# Editing a minibinder against a bacterial acylphosphatase

The site on this acylphosphatase, from a Spirochaetota bacterium, poses a problem of mixed chemistry. Aromatic and aliphatic side chains lie among charged groups and exposed loop backbone, so a binder has to cover greasy surface without stranding the polar atoms beside it. None of these binders has been made or assayed; all structures and outcomes are computed.

Target sequence: MPGVRKHLIIRGRVQGVFYRVSFQERAFALDVTGWVKNNYEGSVEAVIEGSEGSIDKLIKWCYHGPRGASVTDVEVKSEEHTGSFNTLSIKHGGW

Starting binder, a 93-residue helical protein: DKEEEYEELIKNFPDFEGAYELKEKIKGFNKKEIEDFKDEIKEMSRFILLALLAMLVYILKNENKFSKRVVEIAKILKDFTIKRLEEVDKENQ

Folding the sequences together gives this model.
């Protein structure tokens, strides 16, 4: 069965708290691929692909985040699955 | 040498952006804040400890890009992070 693809915007106190590396750790454990990055305005943005169950688990975690994070909102948008990712990478730059 | 083994593990995961985030976090730390951060390190998973080590190693290999205070704190935290990694790996046996 084809997987699912989600585009996430995660808002709150979510930078400077190891959010991206914690996100990457959980994605690896769930066989979720894609990317995660810090945006300049302070949010964390991700595009993720994987099984429906794994994606749901990762999104549930995103509402809490790592210790020290204070997540106020997780915006989720469904996109057409492409299968274009082979790992979960951390992207650099918010500009 | 455990230190060399950990540094070999992280060499393929450079994180210069993470290193600059870490620098902003620690640059104003006093002694109590350093000790508080060591308490955070004690709770980190192995994966996160290795990520932190990569950030610290980047700072220490690029001292000319960071203040003396940031470099000083990074040396303290690197030593502590390596000790914690050794403890975690011993616990997993």
């Amino acid at each position: 069965m084809p997987g699912v693809r989600k585009h996430l915007i995660i808002r709150g106190r979510v930078q400077g708290v190891f959010y991206r590396v914690s996100f990457q750790e959980r994605a690896f454990a769930l066989d979720v691929t894609g990317w995660v990055k810090n945006n300049y305005e302070g949010s964390v943005e991700a595009v993720i692909e994987g099984s429906e169950g794994s994606i749901d688990k990762l999104i549930k975690w995103c509402y809490h985040g790592p210790r020290g994070a204070s997540v106020t909102d997780v915006e989720v948008k469904s996109e057409e699955h492409t299968g274009s990712f082979n790992t979960l990478s951390i992207k650099h730059g918010g500009w | 040498d455990k230190e060399e083994e950990y540094e070999e593990l992280i060499k393929n995961f450079p994180d210069f952006e993470g290193a600059y985030e870490l620098k902003e976090k620690i640059k104003g730390f006093n002694k109590k804040e350093i000790e508080d951060f060591k308490d955070e390190i004690k709770e980190m998973s192995r994966f996160i400890l290795l990520a932190l080590l990569a950030m610290l190693v980047y700072i220490l290999k690029n001292e000319n890009k960071f203040s003396k205070r940031v470099v000083e704190i990074a040396k303290i935290l690197k030593d502590f992070t390596i000790k914690r990694l050794e403890e975690v790996d011993k616990e997993n046996q």

Each mutant is built on the incumbent, the best design so far, and compared with it. All edits are to the binder.

1. E21R with M55R makes binding far less likely, by the model. In the incumbent, Glu21 on helix 2 forms a salt bridge with target Arg20 and hydrogen-bonds to target Asn38 and the Gly16 backbone, while Met55 on helix 4 lies against target Phe18. The mutant cannot be placed reliably. Charge repulsion from Arg20 is a plausible cause, as is putting a charge into the Phe18 contact.

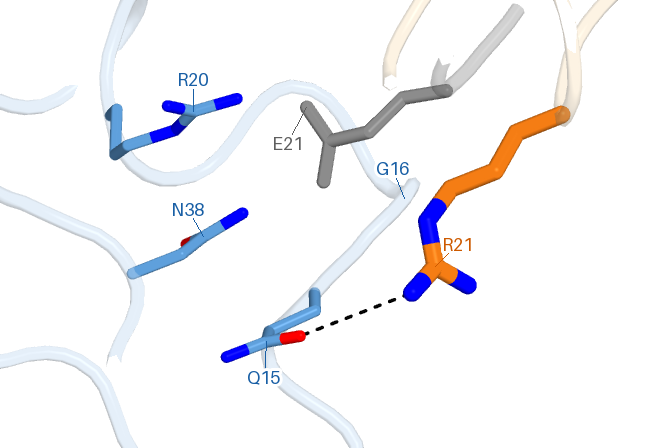
E21R near target Gln15, Gly16, Arg20 and Asn38, with the old side chain in gray, the new in orange and target residues in blue. Throughout, dashed lines are the polar contacts of just the one model drawn; the discussion ignores those that don't recur across predictions.

2. F37Y and I48R together are computed to be strongly unfavorable. Phe37 on helix 3 normally meets target Phe18, and Ile48 on helix 4 covers target Val21 and Ser22. Both edits add polarity to this largely nonpolar contact, which may be why no dependable complex emerges.

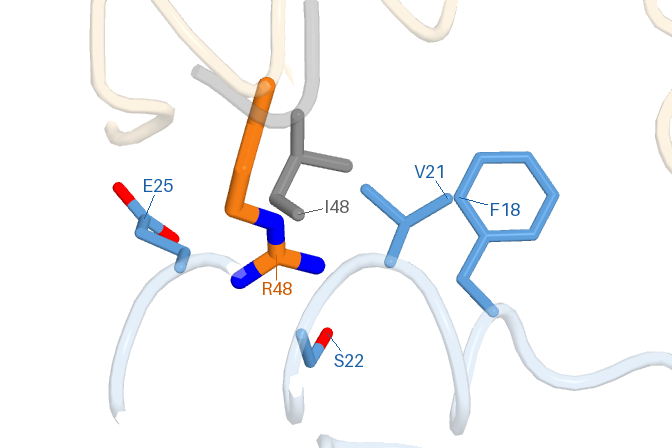
I48R beside target Phe18, Val21, Ser22 and Glu25.

3. With E43S and M55V, predicted affinity decreases sharply. Position 43 on helix 3 only grazes target Arg67, before and after. Val55, however, loses methionine's contact with target Phe18, suggesting that this position needs a longer reach.

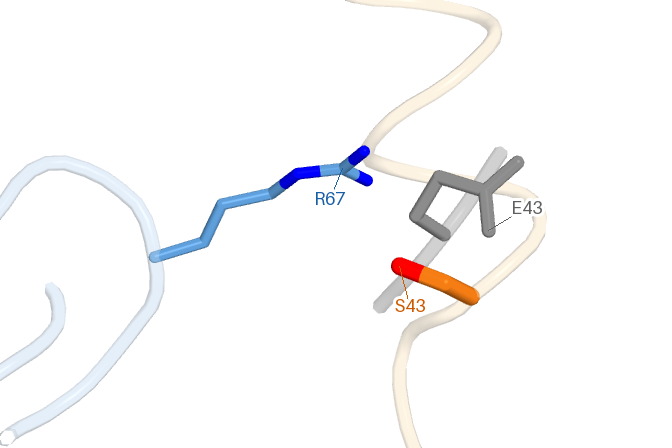
E43S near target Arg67.

4. The pair E17D and I48T is disfavored by the calculation. On helix 2, Asp17 still pairs with target Arg20, touches target His92 and bonds to the Gly93 backbone, but lacks glutamate's hydrogen bond to His92. Thr48 keeps target Val21 and trades Ser22 for Phe18. Either the shorter acid or the smaller, more polar threonine could be responsible.

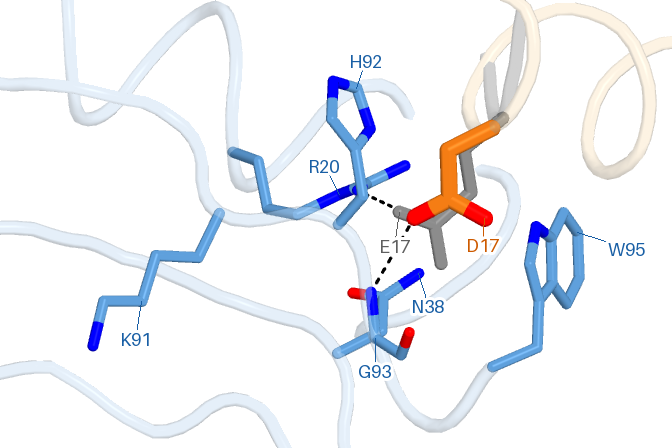
E17D among target Arg20, Asn38, Lys91, His92, Gly93 and Trp95.

5. D15E plus K25P is far less likely to bind, by the model. Asp15, in a loop, and Lys25, on helix 2, lose their faint contacts with target His92 and Gly16, respectively. That seems too little to explain the result; more likely, proline, which lacks a backbone NH, disturbs the helix carrying Glu17 and Glu21.

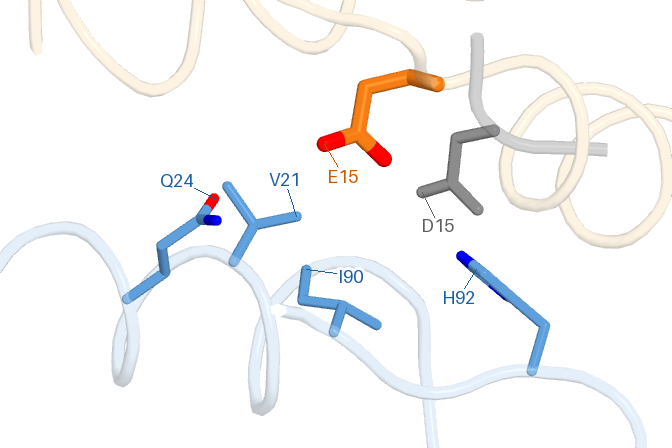
D15E with target Val21, Gln24, Ile90 and His92.

6. Combining D39F with A51S is computed to be unfavorable. Position 39 on helix 3 makes no lasting target contact in either form, and Ser51 on helix 4 rests on target Val21 as alanine does. The contacts leave the loss unexplained, though a hydroxyl may sit poorly against valine.

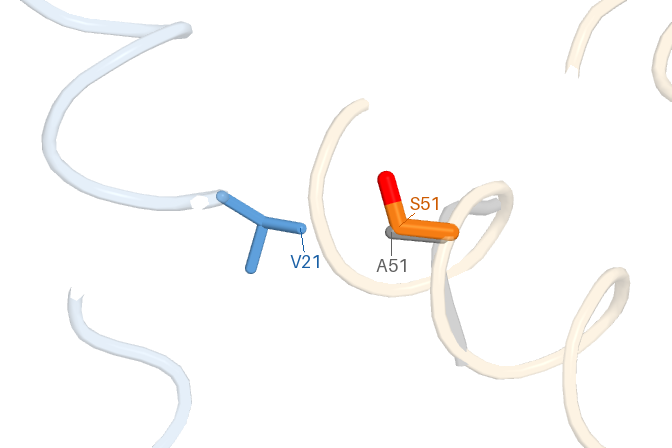
A51S next to target Val21.

7. L52V with M55Y increases predicted affinity, and this mutant becomes the incumbent. Both helix 4 positions stay against target Phe18, and binder Asp15 gains a salt bridge to target Arg20. Tyrosine offers Phe18 a broad aromatic surface, and the smaller valine may make room for it, although neither edit is tried alone.

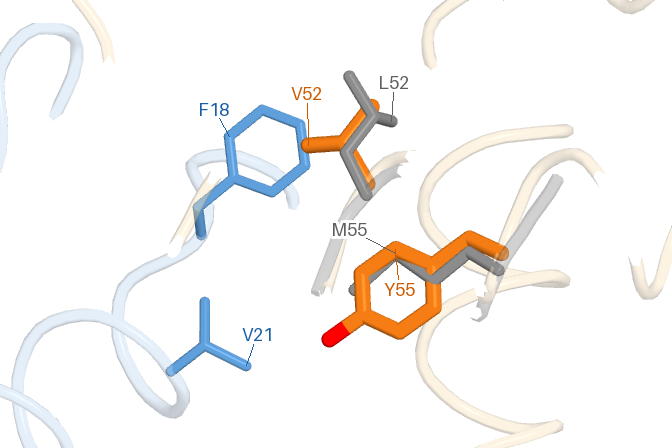
M55Y and L52V with target Phe18 and Val21.

8. E5K and A54S leave predicted affinity essentially unchanged, so they are not carried forward. Position 5 on helix 1 and position 54 on helix 4 have no persistent target contact before or after, consistent with their tolerating these edits.

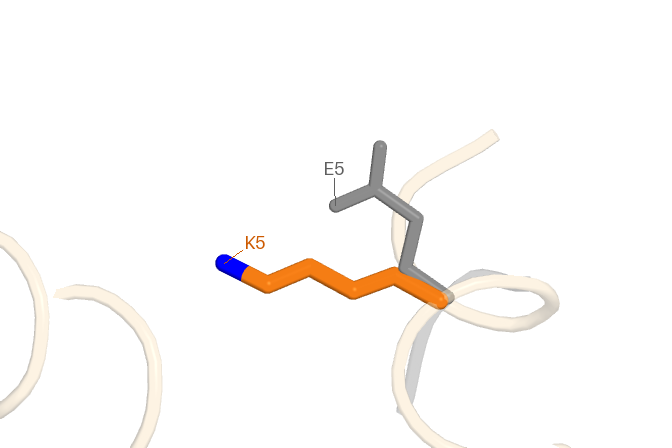
E5K, with no target residue close enough to be drawn.

9. K25T with S45N is strongly disfavored by the calculation. Thr25 keeps the hydrogen bond that Lys25 makes to the target's Gly16 backbone in this incumbent. Asn45, in the loop before helix 4, bonds to target Glu25 as serine does, and binder Glu21 even adds contact with Gly16. These contacts do not account for the drop.

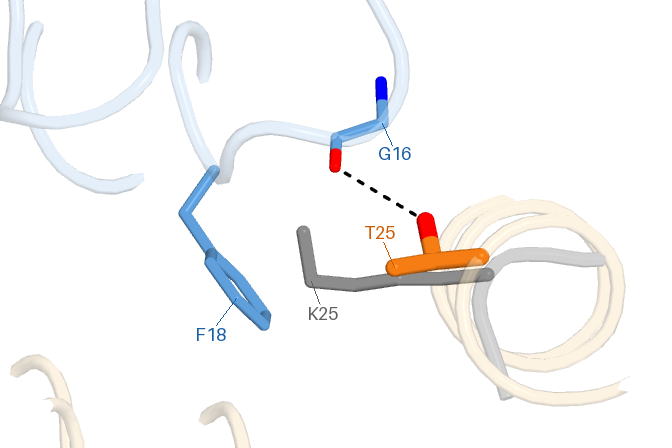
K25T near target Gly16 and Phe18.

10. For E21D and E40Q, predicted affinity falls steeply. Asp21 holds target Arg20 but loses the hydrogen bonds to target Gly16 and Asn38, and binder Asp15 lets go of Arg20. Gln40 on helix 3 now brushes target Phe18, and binder Glu43 gains a salt bridge to target Arg67. The likely lesson is that position 21 needs glutamate's length as well as its charge.

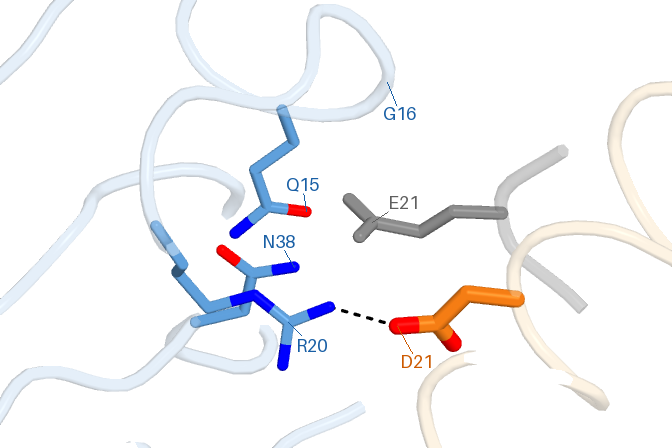
E21D with target Gln15, Gly16, Arg20 and Asn38.

11. E21L and I48W give a mutant that is much less likely to bind, by the model. Its position on the target is uncertain. Leucine cannot make Glu21's polar bonds to target Gly16, Arg20 and Asn38, and tryptophan may be too bulky for Ile48's place over target Val21 and Ser22.

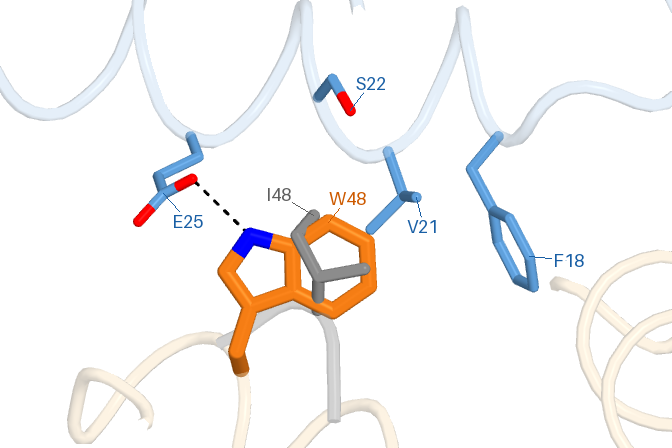
I48W beside target Phe18, Val21, Ser22 and Glu25.

12. The calculation heavily disfavors E21K with F47S. Again there is no trustworthy complex to inspect. Lysine would put a positive charge beside target Arg20, while serine removes the helix 4 ring that spans target Val21, Gln24, Glu25 and Phe28. Either change might suffice.

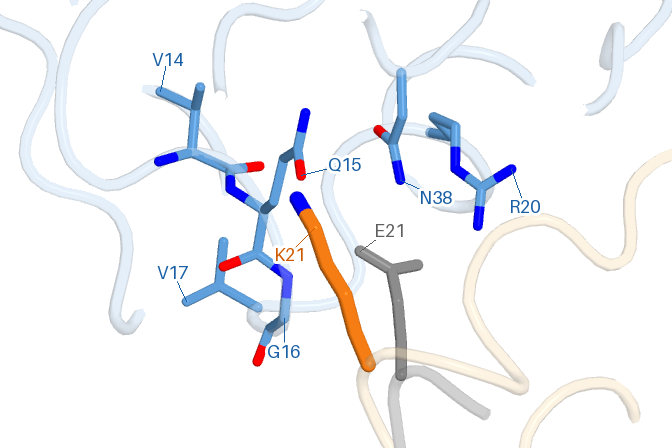
E21K laid onto the earlier design's pose, with target Val14, Gln15, Gly16, Val17, Arg20 and Asn38.

13. P14V with F16P is computed to be favorable, making this mutant the incumbent. Loop position 14 skims target His92 before and after. Phe16, which meets His92 in the starting design, has no stable contact by this stage, and Pro16 touches it only lightly. The gains lie elsewhere: binder Phe13 settles on target Ile90, and binder Glu21 against target Gly16. Proline often suits the beginning of a helix, so moving it to the start of helix 2 may reshape the preceding loop.

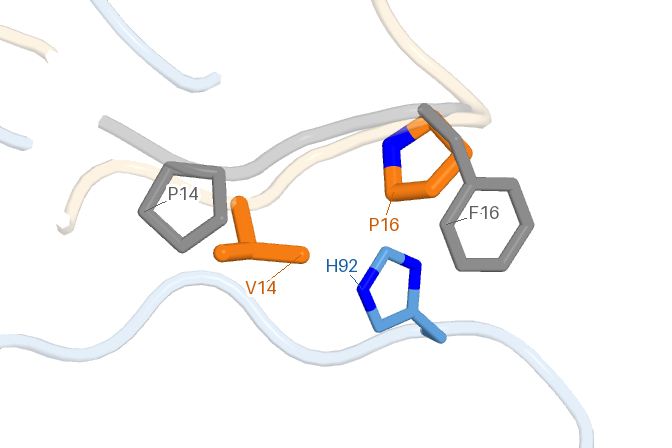
F16P and P14V near target His92.

14. P16E and S45W bring a large decrease in predicted affinity. The model finds no convincing placement. Glutamate gives up proline's backbone constraint near target His92, and tryptophan replaces the small hydroxyl that bonds to target Glu25. A looser loop or crowding could each explain it.

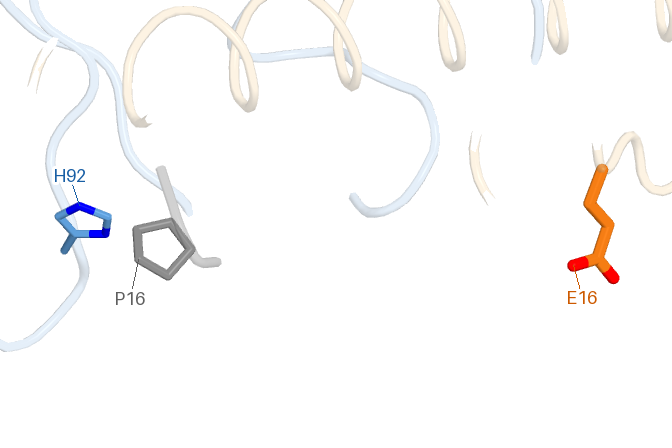
P16E laid onto the earlier design's pose, near target His92.

15. With E17N and F37M, binding is less likely, by the model. In this incumbent, Glu17 pairs with target Arg20 and both touches and hydrogen-bonds to target Asn38. Neutral Asn17 loses these contacts and lies against target Trp95 instead. Met37 still meets target Phe18, but binder Phe13 leaves target Ile90. The missing charge is a reasonable suspect.

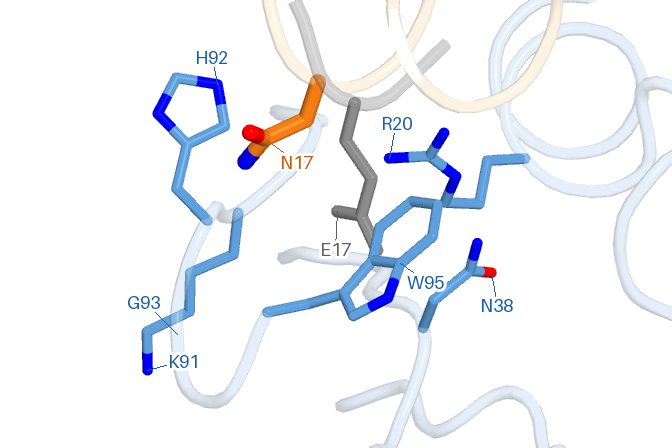
E17N among target Arg20, Asn38, Lys91, His92, Gly93 and Trp95.

16. E43D with I48R is computed to be very unfavorable. Asp43 turns a glancing contact with target Arg67 into a salt bridge, and Arg48 bonds to target Ser22 and pairs with target Glu25. Yet position 48 no longer covers target Val21, which binder Phe47 now touches, and binder Phe13 loses target Ile90. The new polar bonds apparently do not repay the lost packing.

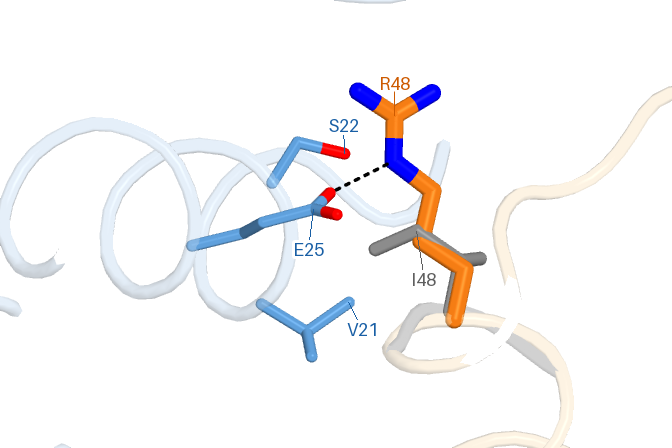
I48R with target Val21, Ser22 and Glu25.

The best design overall is mutant 13, which carries P14V, F16P, L52V and M55Y. Its interface is modelled with confidence, and it is predicted to bind far better than the start.

Final sequence: DKEEEYEELIKNFVDPEGAYELKEKIKGFNKKEIEDFKDEIKEMSRFILLAVLAYLVYILKNENKFSKRVVEIAKILKDFTIKRLEEVDKENQ

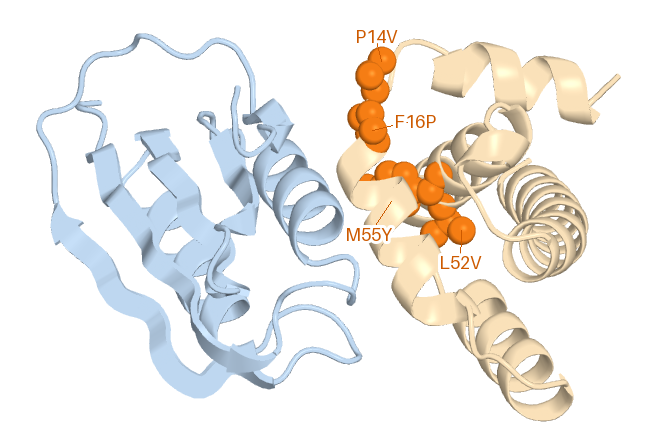
The final complex, with the target in pale blue, the binder in pale orange and side chains that differ from the start as orange spheres.

What does this target want? Because the edits come in pairs, individual preferences are inferred, but the predictions favor acids around target Arg20: Asp15, Glu17 and especially Glu21, which also reaches target Asn38 and the Gly16 backbone. Every mutant replacing Glu21 fares far worse in the model.

Around target Phe18, they favor a hydrophobic cradle of binder Phe37, Met44, Val52 and a large ring, Tyr55. Target Val21 is covered by binder Ile48, little Ala51 and Phe13, which also reaches target Ile90, apparently helped by the loop with Val14 and Pro16. Binder Phe47 supplies a ring against target Gln24, Glu25 and Phe28, and Ser45 a small hydrogen-bond donor for that same glutamate.

The predictions argue against shortening, neutralizing or reversing the acids at binder positions 17 and 21, and against polar or oversized residues at 48, a short or charged one at 55, larger ones at 45 and proline at 25. Extra salt bridges at the expense of nonpolar packing appear to be a poor trade.